Changing an antibody Fv against a Planktotalea frisia aldolase

The target, 2,4-dihydroxyhept-2-ene-1,7-dioic acid aldolase or possibly one domain of it: MKAIASFPTHSANRYLAQLCDHFGRKIKAEHGDAKGSIEFSFGRCQLTASDSDLEILAQADDQTRLDQVIGILTSHLERFAFRENPFLDWQKIETNQPT

The starting Fv: VH: QVQLQQPGTDLVKPGASVKLSCKASGYSIIQYDMHWVKQRPGQGLEWIGNIHPYDDYINQNEKFKNKATLTVDKSSSTAYMHLSSLTSEDSAVYYCAIRGSRVLYWGQGTTLTVSS VL: DIVMTQSQKFMSTSVGDRVSVTCKASQNIDNNVAWYQQKPGQSPKALIYSASRRYSGVPDRFTGSGSGTDFTLTISDVQSEDLTEYFCEQYYDQRLTFGGGTKLEIK

Folding the sequences together gives this model.
């Protein structure tokens, strides 16, 4: 299951690095070239920074685990970007392929 | 539905300590910061601090740094605030709250009375 | 600390009226304001976030406005259940602070 959100900001790469560095103290997290990844035990995320936007893709095996990834990322971004009052409008990505 | 369950009242003597609890249900406790707020009658609301239950990341109001200690037990989905060296100034309603969707969702509050 | 000031402690109004509760910040906090309703003996309930965005399930008669330092919660068509206390919160700083509250009373 996957969800995606974006946060308009001119500091996208700074927040990306900050999130990856924070979690990387205890779990696998890497960043470089305006991209990052964080591997939780219950799911993962991919981060992409542009000049004006931070995009986050969250992924997990079920809705409960996906909600944990989304919640942890959102609450930590709110701590780090508090001056910008971040708002992440998470959109579910359908993974079903009817044939 | 999200619930933050707090005991309704607690009565303690001056000089003692108390551990106030906040049990989360209807969501995974590791999803959001847990905030603690003090409300005295007629004196408004004071933020004590927060703790992130995933990694124990704490921000705390300097006014309360020697008064309150914030912890979380993830296995019981319960946040705790330990208040030490109690005085009458600590008599208040204490709320736990989470910030989801930019607003605080509040527990019912625990009324603490410090009485000799 | 960022001080949030609600200059009116009490306001008199009538059912069906339009009333505005004000909140002033001691510095520019952009739109980092939430508004809460608190009934006697109950915990606060969220009304507004980001100064002007209504929380889910909050009636349309509650609106928020303002930015920078001056913020307003407006209640149009006041209902009897609205005659209670309202306070603002700033979350611009990680150290949250709250307004002193404004109690709406029947005229």
């Amino acid at each position: 299951m996957k969800a995606i959100a974006s946060f308009p900001t001119h500091s996208a790469n700074r927040y990306l690095a900050q999130l990856c560095d924070h979690f990387g103290r205890k779990i696998k997290a890497e960043h470089g070239d305006a991209k990052g990844s964080i591997e939780f035990s219950f799911g993962r995320c991919q981060l992409t920074a542009s000049d004006s936007d931070l995009e986050i893709l969250a992924q997990a095996d079920d809705q409960t685990r996906l909600d944990q990834v989304i919640g942890i990322l959102t609450s930590h971004l709110e701590r780090f970007a508090f001056r910008e009052n971040p708002f992440l409008d998470w959109q579910k990505i359908e993974t079903n392929q009817p044939t | 539905q999200v619930q933050l369950q707090q005991p309704g009242t607690d009565l303690v003597k001056p000089g003692a300590s108390v551990k106030l609890s906040c049990k989360a249900s209807g969501y995974s406790i590791i999803q959001y910061d847990m905030h603690w707020v003090k409300q005295r009658p007629g004196q408004g609301l004071e933020w004590i601090g927060n703790i992130h239950p995933y990694d124990d990341y704490i921000n705390q109001n300097e006014k309360f740094k020697n008064k309150a200690t914030l912890t979380v037990d993830k296995s019981s989905s319960t946040a705790y605030m330990h208040l030490s060296s109690l005085t009458s100034e600590d008599s208040a309603v204490y709320y736990c709250a989470i910030r989801g969707s930019r607003v605080l969702y509040w527990g019912q509050g625990t009324t603490l009375t410090v009485s000799s | 600390d960022i001080v949030m000031t609600q200059s009116q402690k009490f306001m008199s109004t009538s059912v069906g009226d339009r009333v505005s509760v004000t909140c002033k910040a001691s510095q520019n906090i952009d739109n980092n304001v939430a508004w809460y309703q608190q009934k006697p003996g109950q915990s606060p309930k969220a009304l507004i976030y980001s100064a002007s965005r209504r929380y889910s399930g909050v009636p349309d008669r509650f609106t928020g406005s303002g930015s920078g330092t001056d913020f307003t919660l407006t209640i149009s068509d006041v209902q009897s259940e609205d005659l209670t206390e309202y306070f603002c919160e700033q979350y611009y700083d990680q150290r949250l602070t709250f307004g002193g509250g404004t109690k709406l009373e029947i005229k």

Binder residues are marked HC (heavy chain) or LC (light chain), and unmarked residues are the target's. Numbering is sequential along each chain. All structures and outcomes here are computed, with nothing measured in the lab.

The site is mostly helical. It takes in His22, Phe23 and Lys26, a stretch from Asp67 to Arg83, and nearby strand and loop residues. Phe23, Phe40, Phe42 and Ile72 form a hydrophobic patch, with polar and basic side chains beside it. Each variant is compared with the template, the best design so far, which at first is the starting Fv.

1. What happens with HC Ile51 to Trp and HC Tyr54 to Arg? Prediction: The variant ranks far worse, and its position on the target is uncertain. In the template's CDR-H2, HC Tyr54 lies against Phe23, Phe40, Phe42 and Ile72, while HC Ile51 only grazes Arg79. A charge probably suits that hydrophobic patch poorly, though the bulky Trp could also disturb the loop.

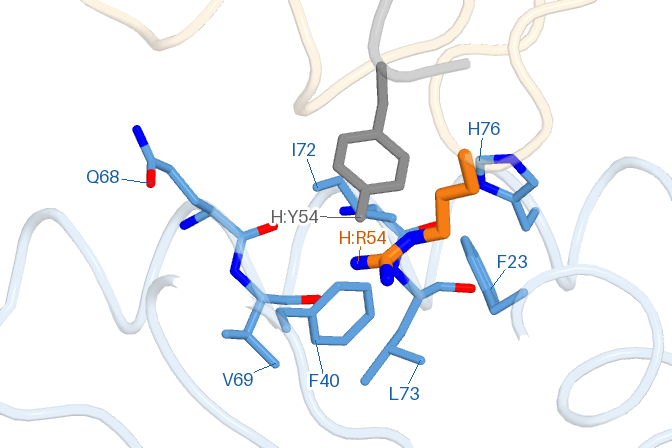
HC Tyr54 to Arg, laid onto the template's pose near Phe23, Phe40 and Ile72, with the old side chain gray, the new one orange and target residues blue. These views use one predicted model apiece and draw its polar contacts as dashes; only those that persist from model to model count as bonds in the text.

2. How does HC Arg102 to Gly fare with LC Gln94 to Asn? Prediction: The pair comes out behind, with no reliable pose. HC Arg102, in CDR-H3, normally hydrogen-bonds to the Pro86 backbone and rests on Phe87. LC Gln94, in CDR-L3, bonds to the Arg79 backbone and touches Phe82. Both replacements are shorter, so either may lack the reach.

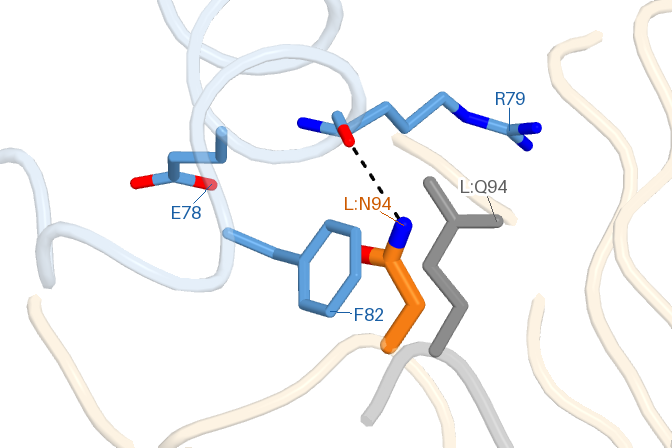
LC Gln94 to Asn, with Glu78, Arg79 and Phe82.

3. What does HC Ile30 to Val do? Prediction: It ranks far worse. This CDR-H1 Ile sits against Phe42 and Ile72, and Val, one carbon smaller, may fill the space less well. The variant docks too uncertainly to show why so small a change costs so much.

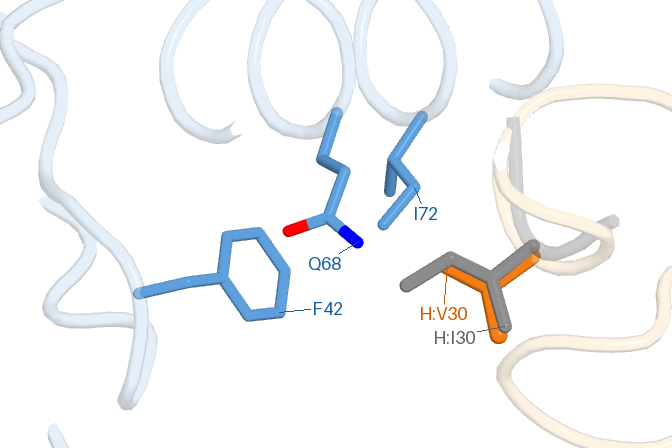
HC Ile30 to Val, beside Phe42, Gln68 and Ile72.

4. What about HC Arg102 to His with LC Gln94 to Ile? Prediction: This variant ranks worse, and its contacts cannot be trusted. His may be too short to reach Pro86 and Phe87 as HC Arg102 does. Ile could still lie against Phe82, but its side chain cannot hydrogen-bond to Arg79.

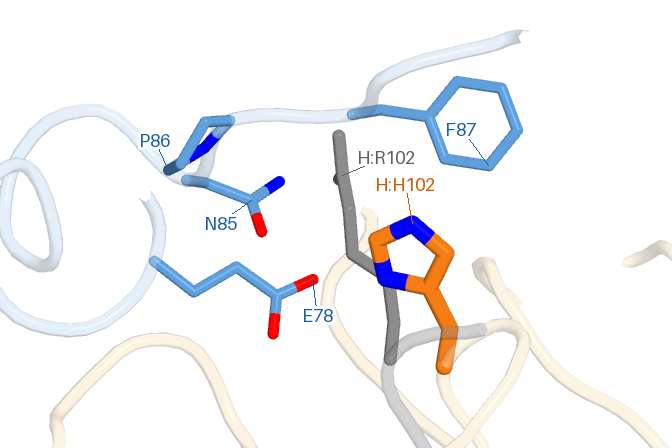
HC Arg102 to His, with Asn85, Pro86 and Phe87.

5. What follows from HC Gln31 to Arg? Prediction: The change comes out behind and leaves the docking in doubt. HC Gln31, in CDR-H1, hydrogen-bonds to the Asp67 backbone and lies along Asp67 and Gln68. Arg could in principle pair with the acid, but the neutral, shorter amide seems to fit this helix better.

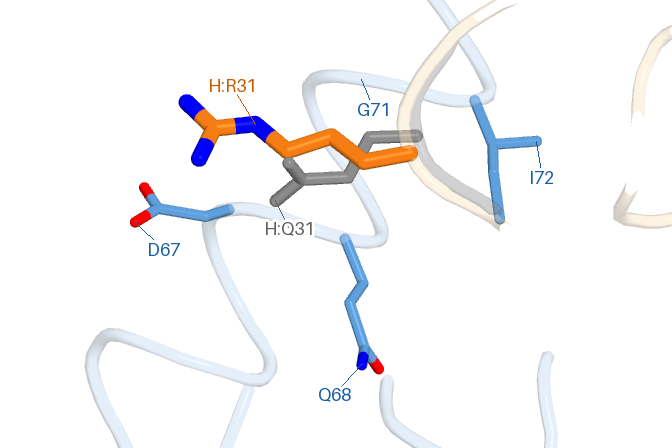
HC Gln31 to Arg, near Asp67, Gln68 and Gly71.

6. How does HC Asp55 to His rank? Prediction: Far worse, with no dependable placement. The template's Asp, in CDR-H2, hydrogen-bonds to His22 and His76. A small acid suits these histidines and the basic residues nearby, whereas a larger, mostly uncharged ring probably does not.

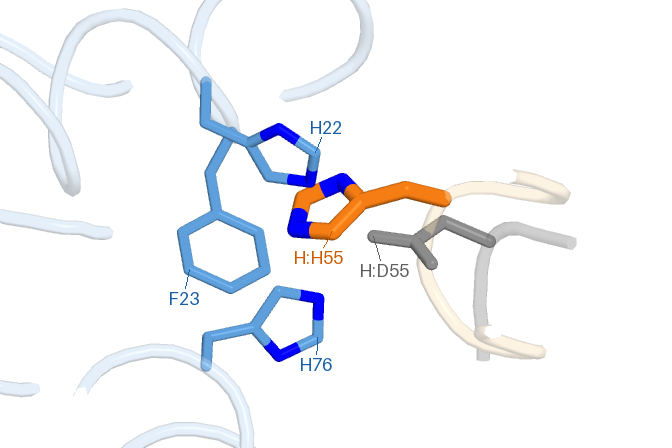
HC Asp55 to His, laid onto the template's pose by His22, Phe23 and His76.

7. What comes of HC Ile30 to Ser with HC Tyr57 to His? Prediction: The variant falls far behind in the prediction and finds no clear pose. Ser offers little hydrophobic surface to Phe42 and Ile72. HC Tyr57, in CDR-H2, leans on His22 and Arg79 and bonds to Arg79 through its backbone, and a smaller ring may cover them less well. Either change could be responsible.

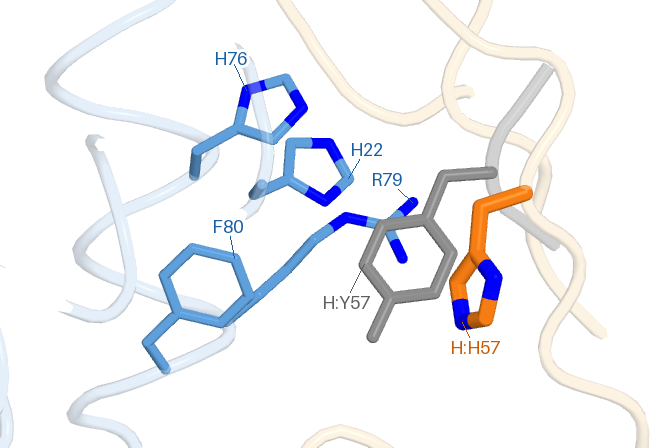
HC Tyr57 to His, laid onto the template's pose by His22, His76 and Arg79.

8. And HC Ile30 to Asn with HC His52 to Thr? Prediction: Together they rank far worse, and the modelled complex is unreliable. Asn would bring a polar amide to Phe42 and Ile72. Thr may be too short to replace HC His52, a CDR-H2 residue that hydrogen-bonds to Ser75 and presses against His76.

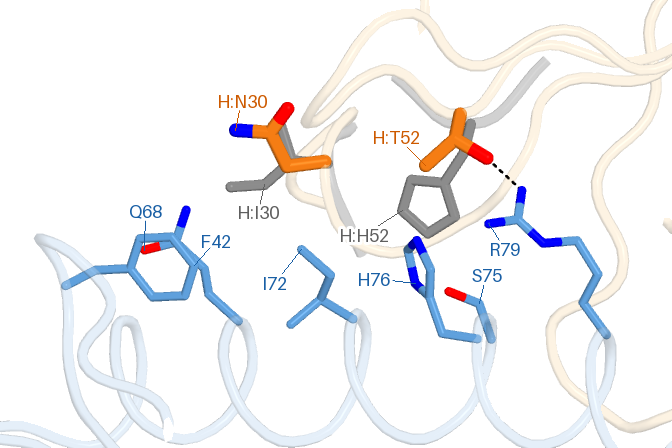
HC His52 to Thr and HC Ile30 to Asn, with Phe42, Ile72, Ser75 and His76.

9. Where do HC Tyr57 to Arg and LC Tyr92 to Phe leave the design? Prediction: Far behind the template, without a settled pose. Arg in place of the ring would put a positive charge beside Arg79, a plausible source of repulsion. LC Tyr92, in CDR-L3, only brushes Phe82 and Arg83, but losing its hydroxyl may matter too.

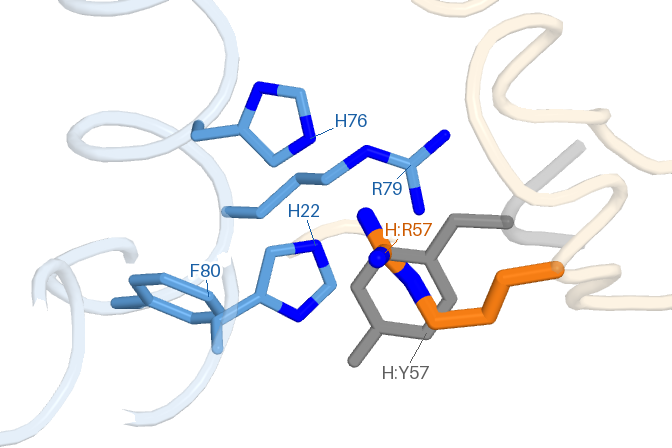
HC Tyr57 to Arg, laid onto the template's pose near His22 and Arg79.

10. What is the effect of HC Ile51 to Leu with HC Tyr54 to Lys? Prediction: The pair ranks far worse, and its placement is doubtful. Leu is a mild substitution at a position that hardly meets the target. Suspicion therefore falls on Lys which, like Arg in variant 1, offers a charge to the hydrophobic patch, though neither is tested alone.

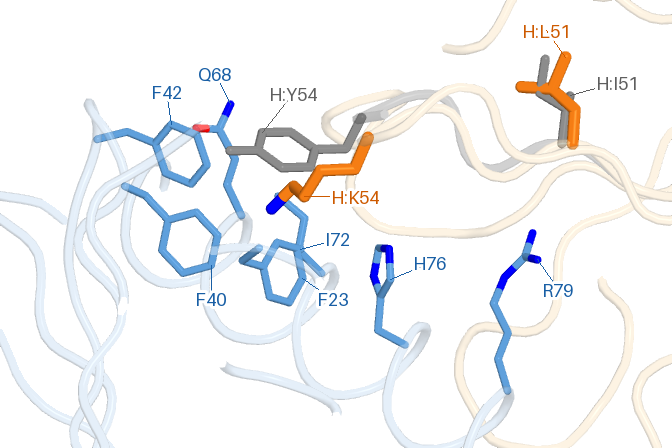
HC Tyr54 to Lys and HC Ile51 to Leu, laid onto the template's pose with Phe23, Phe40, Ile72 and Arg79.

11. How do HC Asp55 to Asn and LC Asn32 to Asp perform? Prediction: They come out far behind, with no trustworthy contacts. Asn keeps the shape of HC Asp55 but removes the charge facing His22 and His76, so with variant 6 this hints that the acid matters. However, the second change adds a charge where CDR-L1 touches Asn85 and may share the blame.

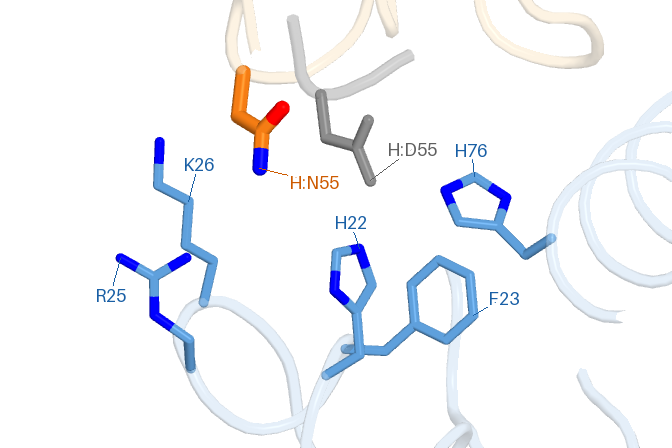
HC Asp55 to Asn, laid onto the template's pose among His22, Lys26 and His76.

12. What about HC Arg102 to Phe with LC Tyr49 to His? Prediction: This ranks far worse, and how it docks is unclear. Phe might stack on Phe87, but its side chain cannot hydrogen-bond to Pro86. LC Tyr49 is a framework residue with no lasting target contact, so any effect from it may be indirect.

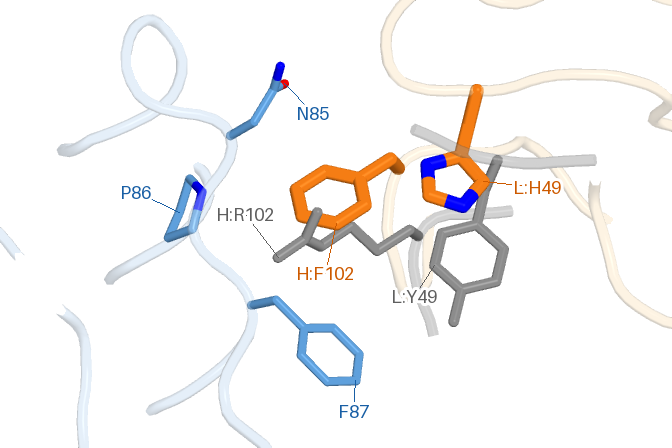
HC Arg102 to Phe and LC Tyr49 to His, with Asn85, Pro86 and Phe87.

13. What do LC Tyr49 to Val and LC Gln94 to Ile do? Prediction: The variant comes out about level, and the template stays. LC Val49 makes no steady contact either. LC Ile94 keeps the contact with Phe82 while giving up the hydrogen bond to Arg79. That bond seems dispensable, which points to HC His102 as the likelier problem in variant 4.

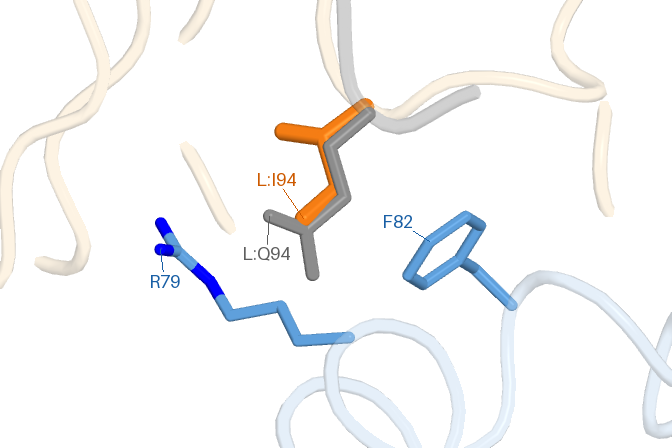
LC Gln94 to Ile, beside Arg79 and Phe82.

14. How does HC Tyr54 to Trp fare with HC Ser101 to Gln? Prediction: The variant ranks better and becomes the template. HC Trp54 keeps Phe23 and Ile72, trades Phe40 and Phe42 for Lys26 and His76, and bonds to Lys26 through its backbone. HC Asp55 now rests on His22 and takes over the Arg79 salt bridge from HC Asp33. HC Ile30 loses Ile72, and HC Ser28 loses its hydrogen bond to Gln68. HC position 101 has no steady target contact before or after, so the broader ring is the likelier cause, although it is not isolated.

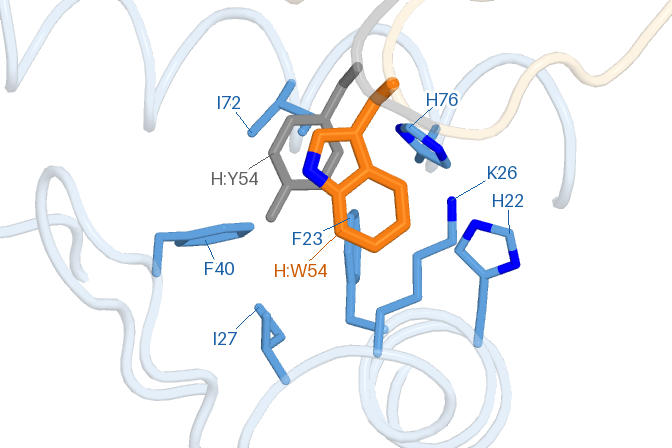
HC Tyr54 to Trp, with Phe23, Lys26, Ile72 and His76.

15. What happens with HC Ile30 to Phe and HC Tyr32 to Lys? Prediction: The pair lands far behind the new template, with no convincing pose. HC Ile30 touches Phe42 in the template, and HC Tyr32 skims Ser75. Phe may fit awkwardly, or Lys may unsettle CDR-H1; the two effects cannot be separated.

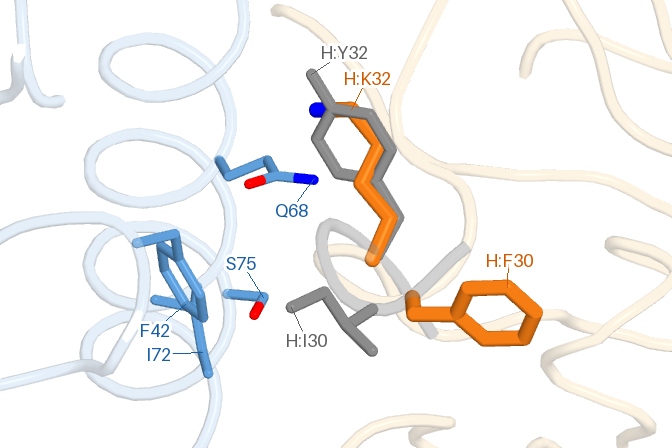
HC Ile30 to Phe and HC Tyr32 to Lys, near Phe42, Ile72 and Ser75.

16. What does HC Ile30 to Tyr do? Prediction: It comes out ahead and is carried forward. Tyr leaves Phe42 and only grazes Ile72, so its own contacts do not explain the gain. Elsewhere, HC Trp54 picks up Ile27 and HC Arg102 regains its bond to the Pro86 backbone, while hydrogen bonds from HC Asp55 to His22 and LC Gln94 to Arg79 disappear. The interface may simply settle differently. Evidently a ring can fit here, so size alone is unlikely to explain variant 15.

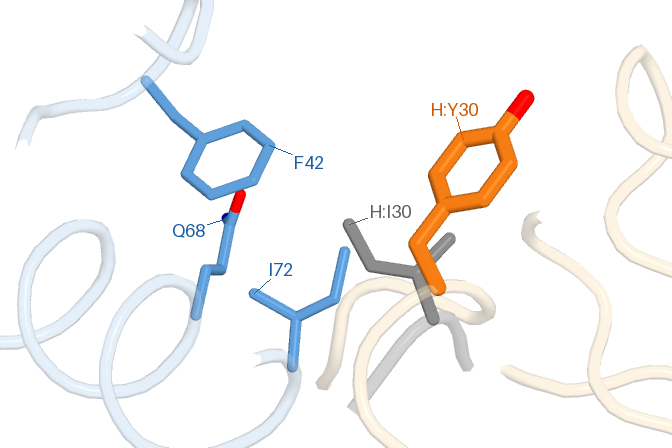
HC Ile30 to Tyr, with Phe42, Gln68 and Ile72.

17. How do HC Gln31 to Glu and LC Gln94 to Asn rank? Prediction: Far worse, and the pose becomes uncertain. In the template, HC Gln31 bonds to the Asp67 backbone, lies on Gln68 and Gly71, and bonds to Ser75 through its own backbone. Glu lacks the amide's hydrogen-bond donor and would bring a like charge toward Asp67. Asn may also fall short of Phe82, which LC Gln94 touches.

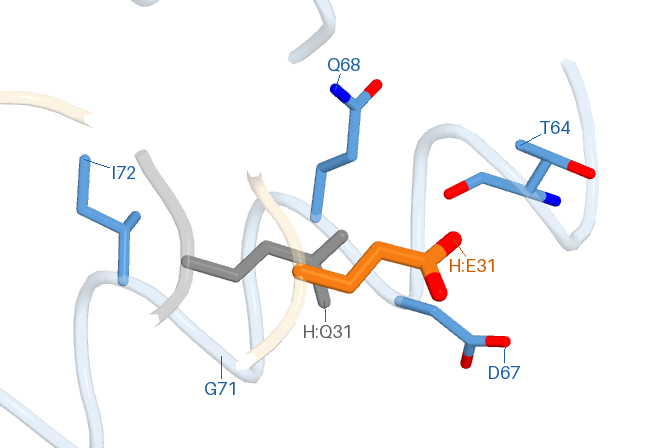
HC Gln31 to Glu, near Asp67, Gln68 and Gly71.

18. What comes of HC Tyr30 to Ile with HC Asp33 to Pro? Prediction: The variant ranks better and becomes the template. The restored Ile meets Phe42 again, and HC Tyr32 now rests on Gly71. HC Pro33 only skims Ser75, as Asp does in the previous template. Yet Pro is the sole difference from variant 14, which ranks lower, so it appears helpful. It may stiffen CDR-H1, and it replaces an acid that no longer pairs with Arg79.

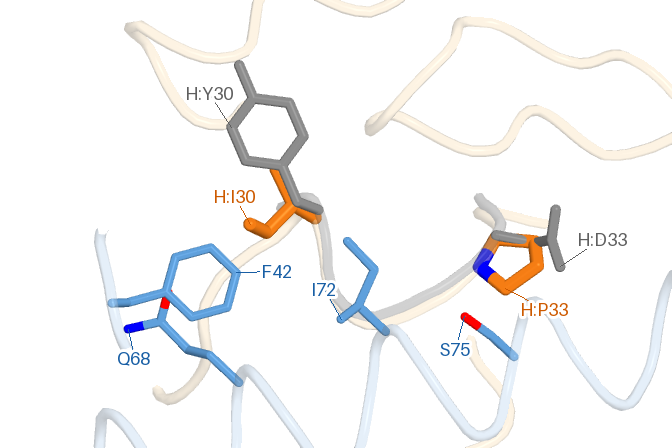
HC Tyr30 to Ile and HC Asp33 to Pro, with Phe42, Ile72 and Ser75.

Variant 18 is the best design overall, carrying HC Asp33 to Pro, HC Tyr54 to Trp and HC Ser101 to Gln. It ranks far better than the starting Fv, and its predicted interface is moderately confident.

Its sequence: VH: QVQLQQPGTDLVKPGASVKLSCKASGYSIIQYPMHWVKQRPGQGLEWIGNIHPWDDYINQNEKFKNKATLTVDKSSSTAYMHLSSLTSEDSAVYYCAIRGQRVLYWGQGTTLTVSS VL: DIVMTQSQKFMSTSVGDRVSVTCKASQNIDNNVAWYQQKPGQSPKALIYSASRRYSGVPDRFTGSGSGTDFTLTISDVQSEDLTEYFCEQYYDQRLTFGGGTKLEIK

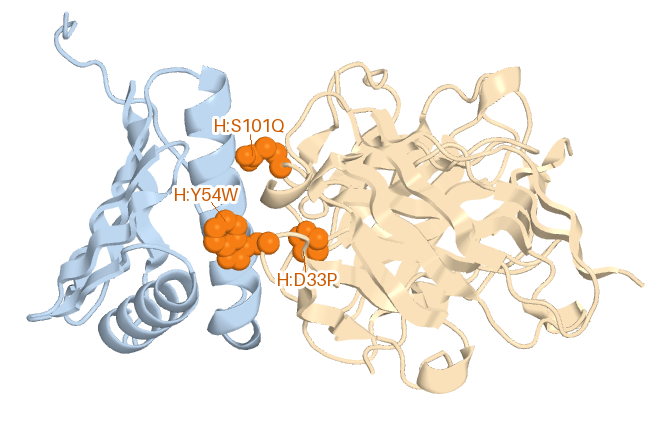
The whole final complex, with the target pale blue, the binder pale orange and side chains that differ from the start as orange spheres.

What does this target want from a binder? The predictions favor a large aromatic at HC 54, where Trp covers Phe23, Lys26, Ile27, Ile72 and His76. They favor an acid at HC 55, beside His22 and Arg79, and a neutral Gln at HC 31 against the helix bearing Asp67. HC 30 works as Ile against Phe42, or as Tyr in the Trp54 background, and Pro suits HC 33 in that same background.

With less certainty, because they are changed only in pairs, the predictions favor keeping HC His52 at Ser75 and His76, HC Tyr57 on Arg79 and HC Arg102 on Phe87. LC 94 seems to need a side chain that reaches Phe82, either Gln or Ile.

The clearest things to avoid are Val at HC 30, Arg at HC 31 and His at HC 55. Paired changes also argue against positive charge at HC 54 or HC 57, an acid at HC 31, and small polar residues at HC 30.